# A minibinder against the strands of a Kocuria DUF2470 protein

A histidine, able both to form hydrogen bonds and to offer a flat ring for packing, lay among the strands of the binding site on this DUF2470 domain-containing protein from Kocuria. Its partner was an 89-residue minibinder. Every structure and binding outcome described here was computed rather than measured.

Target sequence: MTASSERASTRTSTANSHASSGNAHGTTPCHLDVNATDTAARLLNGAGSVVIVCHDGTQGYTLDTALHGAAADGSRYLVAAPGHDEWPEMQPGRPQRVAMTISADAPLPDIRMNTAELTGHAMLTRCSEDEELALLAEGPLPSSVARTLACWPGAQLWRVEPLRMTIHHVHGSHALDNEALKPRAAWPSPSDELDAIEALRSEWGTYLTEIIPALRAASTVTAAFPDAPGGAHCATGRAYPVAVTDRDLSFLVAEGPKRETVVVPLMRPARSVDDLVNGVRELVAGTA

Starting design: MDRFAEIELNGFTIIVDILIDDETGRILQVQIPSALLNVFSNAGYTPEEAERIFRETLADFLEENPDGFDEDSIEDFARVMEEILLKLQ

The two are predicted to dock like this:
């Protein structure tokens, strides 16, 4: 049995435990779902887009974020637009509890599809101008965060401490414990994902038509996120890579009027674009 | 306070985060993930309408459970939401 199916065999049993007749109320063994924790790590490291909502009594105010990222020491930051007229002014150095969502969309310009979300709450602390200058001078900020802060007049730097987060991805939702929220590297980066997609399209053509039967044969689950409505109809079939992880790929497959997202597990974790492409070659060869 | 409702959809567990004001017991926010919003959107609802449905269902449920939103109450709410979502599909 492969480990994948997480496991698709990745029936590592995490999801199955909730079907138990025992006394396990609301407990999902999320410590067994490496895809969920790796996806959360990528989002916390700067993948996707962040939305922040701050409550003032019954009013909700949004913070318009440019980007976010994690430093090597584990500190997390976001850079936001200057406040909206209706945003309550927050005092620098005072933590405030906010709702936080980090969303990843398919990395293709013609596909409007959310493929992962991290939701929950965080403590945000606005950095003073003196703190911003010190952090820029000392070099602990992630380079994308530092560049954006330095280049955008009036931009504000915020420290982010996730409190209780839930990851939503193609395999469902998983509540994350504190261990899962610790900073760590997780392949692929956003640029690795784009490079992987380009490599697949270079190997099998832009629409991957010839390998659709292999992708369907290798698929073990349908995605938890339903397909977005609309999109092109194609009689000969097209597959769009909408998400790449180190353990599986998700494709939106369009054949005639039918569109569905298939999740294709790799036989072993990928650590590079070459590993990923080789993994897909193995799947294609296995169905021949 | 934060509460997590676990909703079964098409063989997957989807979690909805609910923020309740400790002092008033009022529902401050319901964080509905995109997987559920897409079910509502396909049935012709906006995100605001979807949030209203969640809030109204939760409010009715909280009225029936004056001691607040414990784990058993969360499970009962999730079962009601599962039935609503099933009918939308």
């Amino acid at each position: 049995m492969t480990a994948s199916s997480e496991r698709a065999s990745t029936r590592t049993s995490t999801a199955n435990s909730h079907a138990s007749s025992g006394n396990a109320h609301g407990t999902t063994p999320c410590h067994l779902d490496v895809n969920a924790t790796d996806t959360a790590a990528r989002l916390l490291n700067g993948a996707g887009s962040v939305v922040i909502v701050c409550h003032d009594g019954t009013q909700g105010y949004t913070l318009d974020t440019a980007l976010h990222g994690a430093a090597a020491d584990g500190s997390r930051y976001l850079v936001a637009a200057p406040g909206h007229d209706e945003w309550p002014e927050m005092q620098p150095g005072r933590p405030q509890r906010v709702a936080m969502t980090i969303s990843a969309d398919a990395p293709l310009p013609d596909i409007r599809m959310n493929t992962a979300e991290l939701t929950g709450h965080a403590m945000l602390t606005r950095c003073s101008e003196d703190e911003e200058l010190a952090l820029l001078a000392e070099g602990p900020l992630p380079s994308s965060v530092a560049r954006t802060l330095a280049c955008w007049p009036g931009a504000q730097l915020w420290r982010v401490e996730p409190l209780r987060m839930t990851i939503h991805h193609v395999h469902g939702s998983h509540a994350l414990d504190n261990e899962a929220l610790k900073p760590r590297a997780a392949w692929p980066s956003p640029s690795d994902e784009l490079d992987a997609i380009e490599a697949l399209r270079s190997e099998w053509g832009t629409y991957l038509t010839e390998i659709i039967p292999a992708l369907r044969a290798a698929s073990t689950v349908t995605a938890a996120f339903p397909d977005a409505p609309g999109g092109a109809h194609c009689a000969t079939g097209r597959a769009y890579p909408v998400a790449v992880t180190d353990r599986d790929l998700s494709f939106l497959v369009a054949e005639g009027p039918k569109r569905e997202t298939v999740v294709v597990p790799l036989m072993r974790p990928a650590r590079s674009v070459d590993d990923l492409v080789n993994g897909v070659r193995e799947l294609v060869a296995g169905t021949a | 306070m934060d509460r997590f409702a676990e909703i079964e959809l098409n063989g997957f567990t989807i979690i909805v985060d609910i923020l309740i004001d400790d002092e008033t017991g009022r529902i401050l926010q319901v964080q509905i993930p995109s997987a559920l919003l897409n079910v509502f959107s396909n049935a012709g609802y906006t995100p605001e309408e979807a949030e209203r449905i969640f809030r109204e269902t939760l409010a009715d449920f909280l009225e029936e459970n004056p001691d607040g939103f414990d784990e058993d109450s969360i499970e009962d709410f999730a079962r009601v939401m599962e039935e609503i979502l099933l009918k939308l599909q």

That histidine, target His121, met binder Asp2, Asp17 and Leu19, while the binder's second strand paired with the backbone of target Ser173. Each variant was made by swapping binder residues in the working design, the best sequence up to that point.

## The first helix and neighboring strands

After Ala35→Lys and Asn42→Lys, the binder was predicted to hold the target far more loosely than the starting design did. In the binder's first helix, Ala35 had rested against target Phe225, while Asn42 had no lasting partner. The variant could not be placed reliably. A long, charged side chain may have suited the aromatic patch poorly.

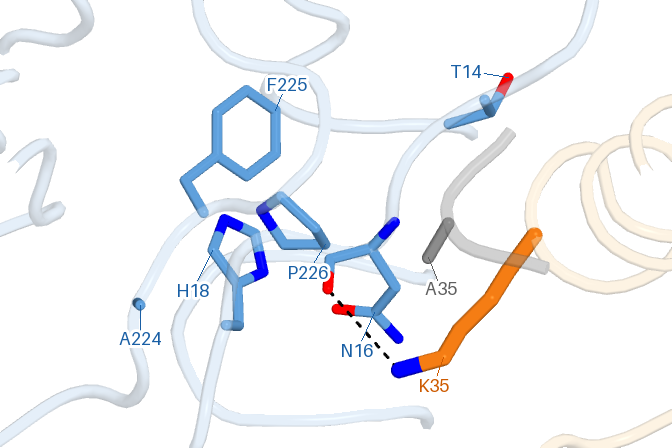
Ala35→Lys near target Ala224, Phe225 and Pro226, with the old side chain gray, the new one orange and target residues blue. Only one of the repeated predictions is pictured each time, with dashes for its possible hydrogen bonds; the description keeps to bonds found in a majority of the models.

The Gln29→Leu and Glu75→His swaps severely compromised predicted affinity. Gln29, on the binder's third strand, had hydrogen-bonded to target His55 and lain against it, whereas Glu75 in the third helix had no steady contact. No dependable pose emerged, perhaps because leucine's side chain could not replace the hydrogen bond.

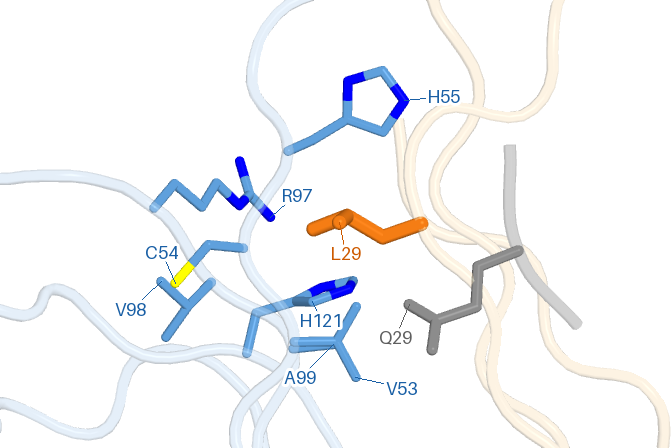
Gln29→Leu beside target His55, Ala99 and His121.

The binder bearing Ile15→Ser and Asn38→Tyr was expected to engage the target far less tightly, and its placement was uncertain. Binder Ile15 had nestled against target Thr166, Ser173, His174 and Ala175, and Asn38 in the first helix against target Pro226. Serine plausibly left a gap beside the paired strands, although the bulky tyrosine could also have interfered.

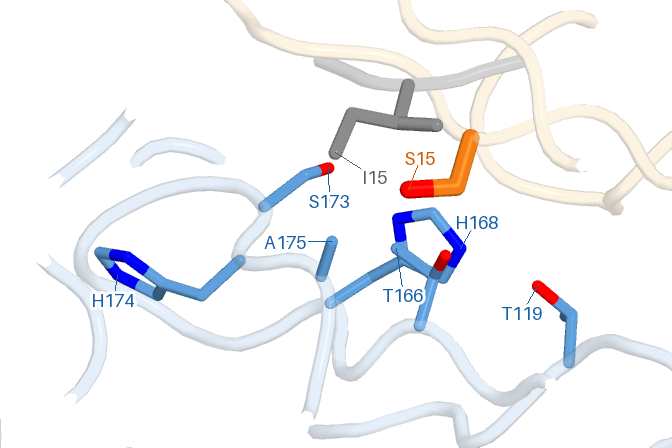
Ile15→Ser, laid onto the earlier pose, near target Thr166, Ser173, His174 and Ala175.

## The binder's first and second strands

Once Asp2→Tyr and Ser34→Lys were in the sequence, computed affinity was far lower, with no trustworthy pose. Binder Asp2 had formed a salt bridge with target Arg97 and a hydrogen bond to His121, while Ser34, in the first helix, had hydrogen-bonded to target Glu117. Losing the negative charge or crowding the serine's site could each explain the result.

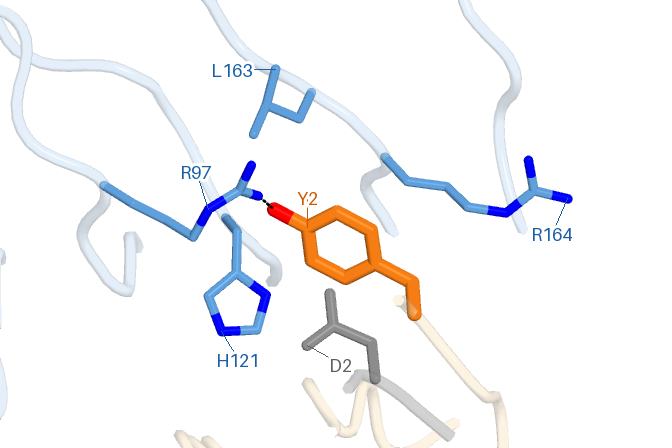
Asp2→Tyr beside target Arg97, His121 and Arg164.

When Asp17→Tyr and Leu19→Thr were introduced, the predicted verdict was severe impairment. On the binder's second strand, Asp17 had hydrogen-bonded to target His121 and Leu19 had leaned on the same residue. The complex became uncertain, possibly because the swaps disturbed both polar and nonpolar contact with that ring.

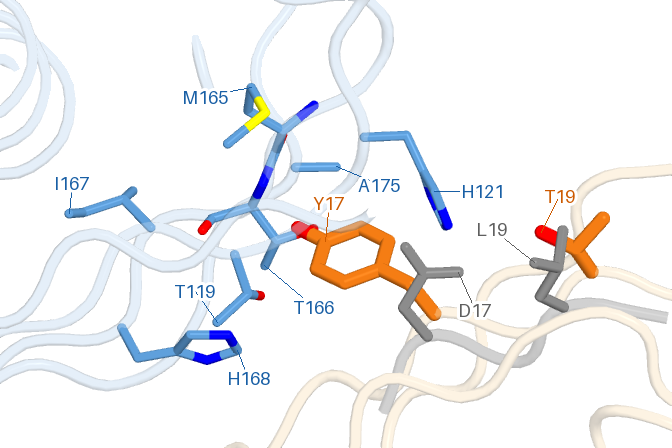
Asp17→Tyr and Leu19→Thr, laid onto the earlier pose, near target Thr119, His121 and Thr166.

In the Glu6→His and Glu71→Leu variant, modelled recognition was far poorer, and the starting sequence remained the working design. Neither binder glutamate, on the first strand and third helix respectively, had touched the target consistently, and the variant had no reliable pose. The contacts did not explain this loss.

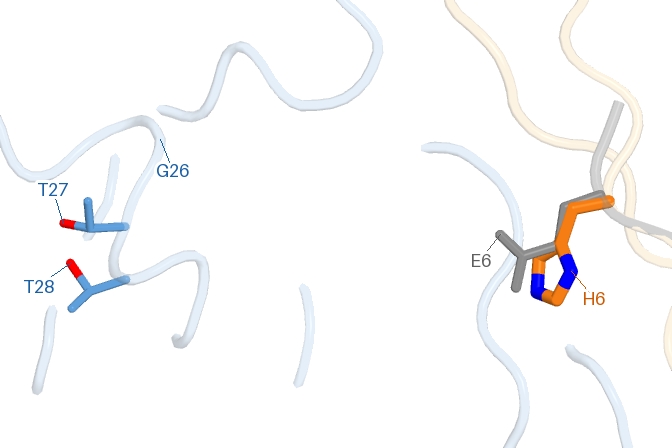
Glu6→His with target Gly26, Thr27 and Thr28.

After Arg3→Phe and Leu19→Tyr, the binder was predicted to hold the target more tightly than the working design did. The pose shifted, and binder Tyr19 lay against target His121 as leucine had. On the first strand, Phe3 grazed target Arg164, where Arg3 had lacked a steady partner. An aromatic ring may have packed better on the histidine, though neither swap was tested alone. Both were carried forward.

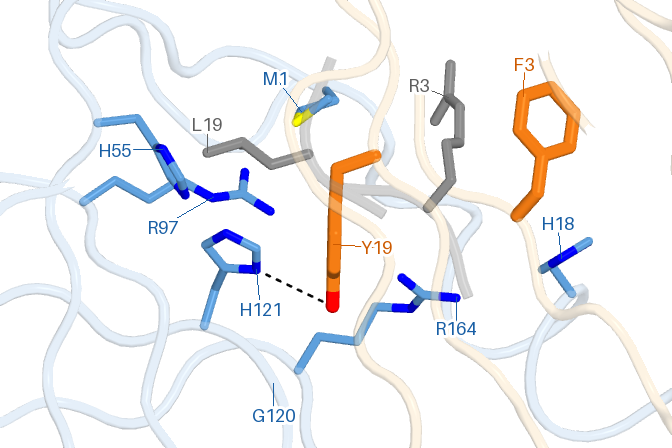
Leu19→Tyr and Arg3→Phe with target Arg97, His121 and Arg164.

The Phe4→Leu and Phe12→Lys swaps boosted predicted affinity, and both joined the working design. As the binder repositioned, Leu4 kept the contact with target Arg164 but lost that with Ala175. Binder Phe12 had covered target His171, Gly172, Ala223 and Ala224; Lys12 stayed against His171 and hydrogen-bonded to the backbone of target Val170. This loop may have favored a flexible chain with a polar tip, but the two swaps' contributions could not be separated.

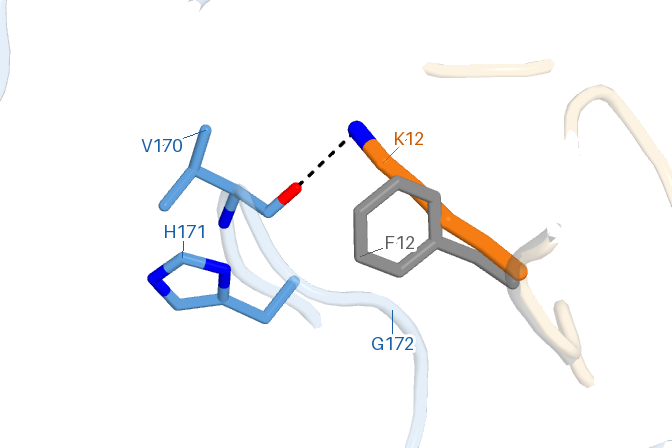
Phe12→Lys beside target Val170, His171 and Gly172, with the old binder laid onto the new pose.

## The face around target Gly120 and His121

The binder bearing Glu8→Ser and Tyr19→Gln was predicted to engage the target far less tightly. In the working design, first-strand Glu8 touched target Ala15, and binder Tyr19 lay against target Arg97 as well as His121. No convincing pose remained. Glutamine probably could not replace the broad ring that both target side chains had rested on.

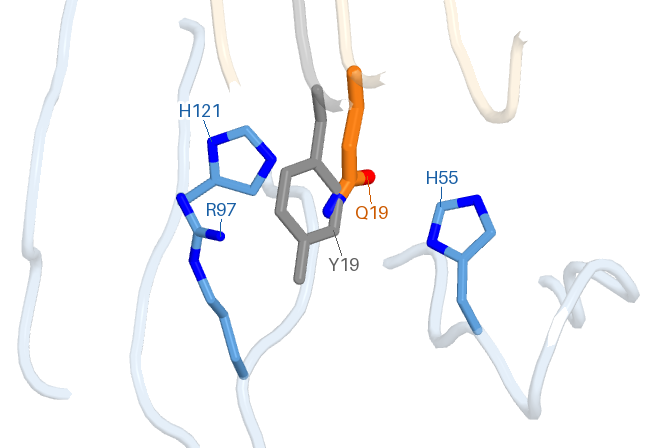
Tyr19→Gln near target His55, Arg97 and His121.

Once Gln31→Asn and Arg79→Asp were in place, predicted affinity was lower. Gln31, on the binder's third strand, had hydrogen-bonded to the backbone of target Gly120. In the shifted pose, Asn31 only brushed target Thr119 and Gly120, suggesting that an amide one carbon shorter lacked the reach. Binder position 79, in the third helix, exchanged faint contact with target Arg11 and Ala15 for faint contact with Arg7.

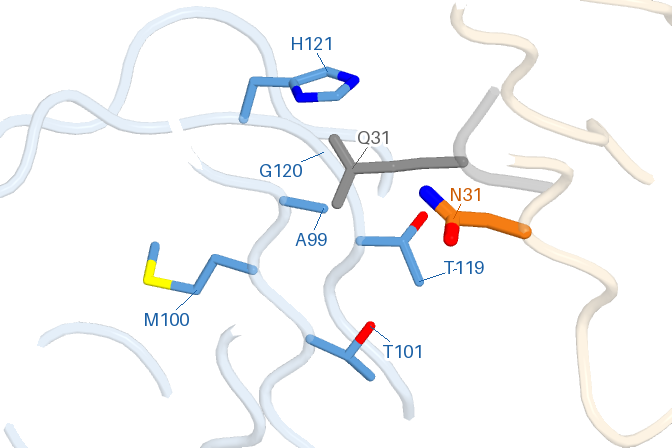
Gln31→Asn beside target Thr101, Thr119 and Gly120.

When Tyr19→Gln and Glu64→Val were introduced, the computed verdict was a large impairment, and the binder's position was unresolved. Glu64, in the binder's second helix, had made no regular contact. A repeated loss with Gln19, alongside a different companion swap, strengthened the inference that packing against target Arg97 and His121 mattered.

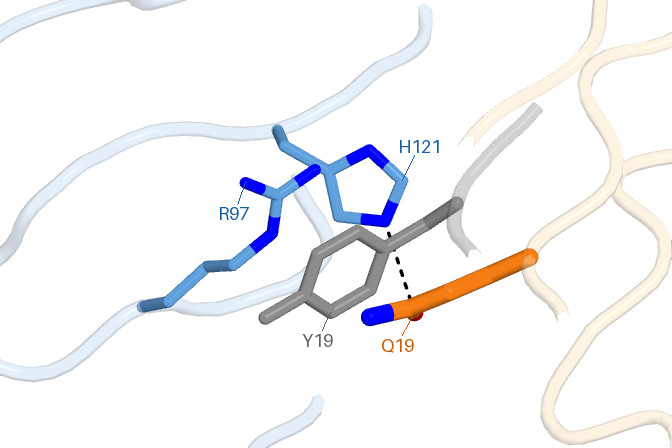
Tyr19→Gln beside target Arg97 and His121.

In the Gln29→Ser and Glu64→Asp variant, predicted recognition was greatly improved, and this became the working design. Binder Gln29 had hydrogen-bonded to target His55 and touched Ala99, whereas Ser29 bonded to target His121. The pose shifted, and binder Gln31 gained hydrogen bonds to target Thr101 and the Met100 backbone, along with packing against Thr119. Binder position 64 still had no steady partner. Serine may have let the strand settle closer while offering a hydrogen bond that leucine could not, although its effect was not isolated.

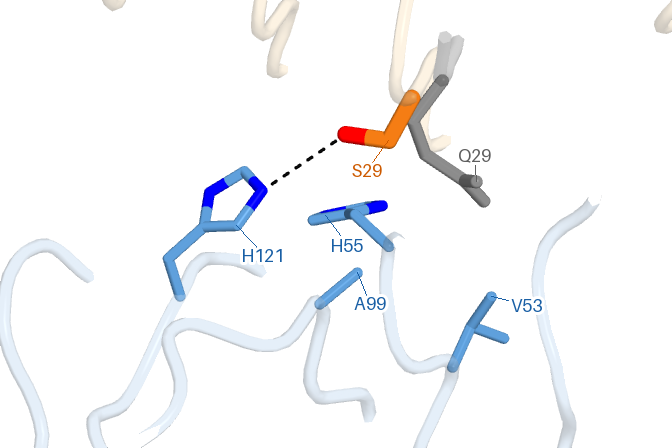
Gln29→Ser among target Val53, His55, Ala99 and His121.

After Tyr19→Ser and Leu28→Thr, the binder was expected to hold on far more loosely than the working design. Binder Tyr19 had covered target Arg97 and His121, and Leu28 on the third strand had pressed against target His55. The variant gave no credible pose, plausibly because both smaller, polar replacements removed packing surface.

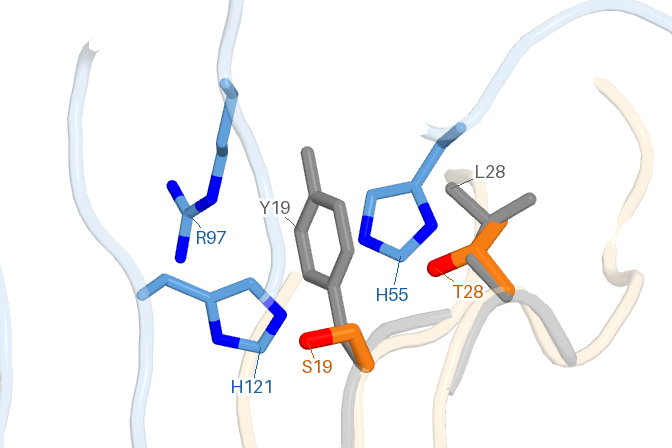
Tyr19→Ser and Leu28→Thr, laid onto the earlier pose, near target His55, Arg97 and His121.

## Polar contacts around target Arg97 and Glu117

The Asp2→Tyr and Ile14→His swaps sharply compromised modelled affinity and left the binder's placement in doubt. Binder Asp2 had paired with target Arg97 and lain against Arg164, while second-strand Ile14 had only skimmed target Ser173. Both variants containing Tyr2 fared badly, consistent with a preference for negative charge near these arginines, though each carried another swap.

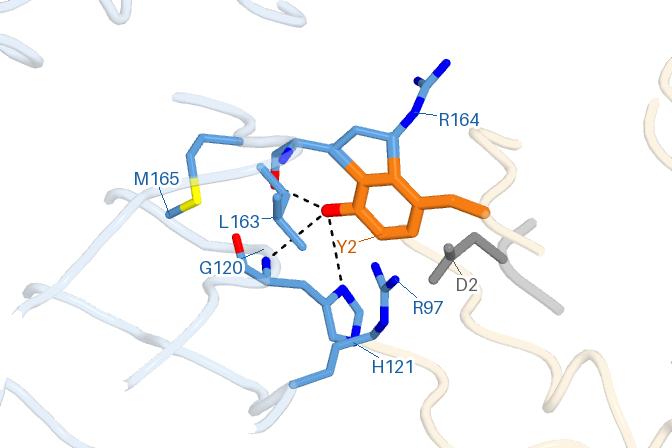
Asp2→Tyr near target Arg97, His121 and Arg164.

The binder bearing Gln31→Phe and Ser34→Glu was predicted to engage the target far less tightly. In an altered pose, binder Phe31 lay across target Ala99, Thr119, Gly120 and His121 but made none of glutamine's hydrogen bonds. Binder Ser34 had fitted against target Asn114 and bonded to Glu117, whereas Glu34 scarcely reached either. Lost hydrogen bonds and repulsion between the glutamates were both plausible causes.

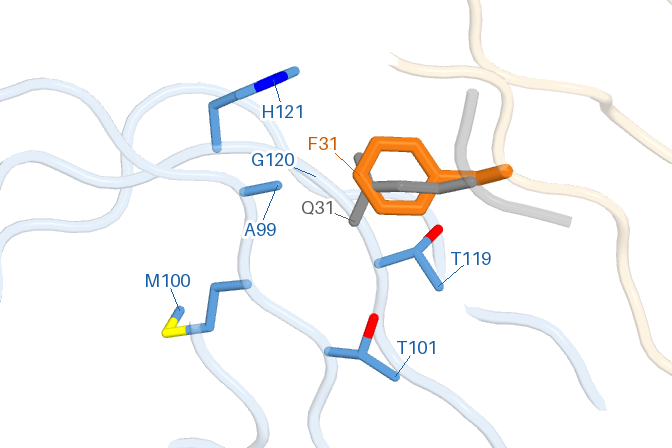
Gln31→Phe among target Ala99, Thr101, Thr119, Gly120 and His121.

## The interface as a whole

The best design was the Gln29→Ser and Glu64→Asp variant, which also carried Arg3→Phe, Phe4→Leu, Phe12→Lys and Leu19→Tyr. It was predicted to bind far better than the start, with a confidently modelled interface.

Final design: MDFLAEIELNGKTIIVDIYIDDETGRILSVQIPSALLNVFSNAGYTPEEAERIFRETLADFLEDNPDGFDEDSIEDFARVMEEILLKLQ

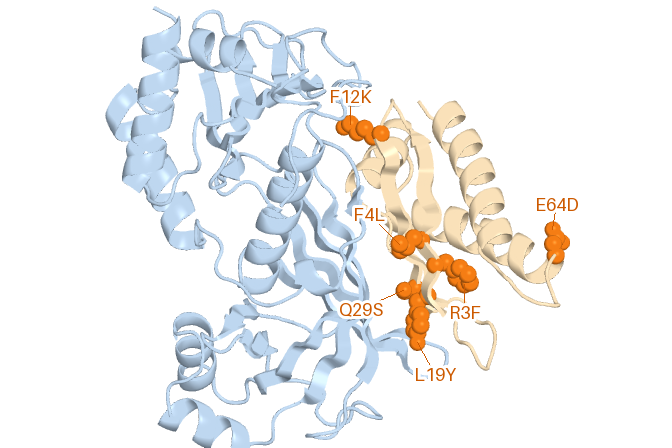
The final complex, with the target pale blue, the binder pale orange and side chains that differ from the start as orange spheres.

The predictions favored a binder whose Thr13 and Ile15 made backbone hydrogen bonds to target Ser173, with hydrophobic bulk at position 15. Around target His121, they favored an aromatic ring at binder position 19 and a small hydroxyl side chain at 29, flanked by an acid at 2 for target Arg97 and a leucine at 28 for target His55.

Polar contacts completed the preferred interface. Binder Gln31 reached target Thr101 and the Met100 and Gly120 backbones, binder Asp17 bonded to target Thr119, Thr166 and Gly120, and binder Ser34 met target Glu117. Binder Lys12 and Arg26 bonded to the target's loop backbone at Val170 and Gly57, respectively.

Because swaps came in pairs, each preference remained an inference. Taken together, the predictions argued against tyrosine at binder positions 2 or 17, small polar residues at 15 or 28, nonaromatic polar residues at 19, leucine at 29, a shortened or missing amide at 31, and long, charged side chains at 34 or 35.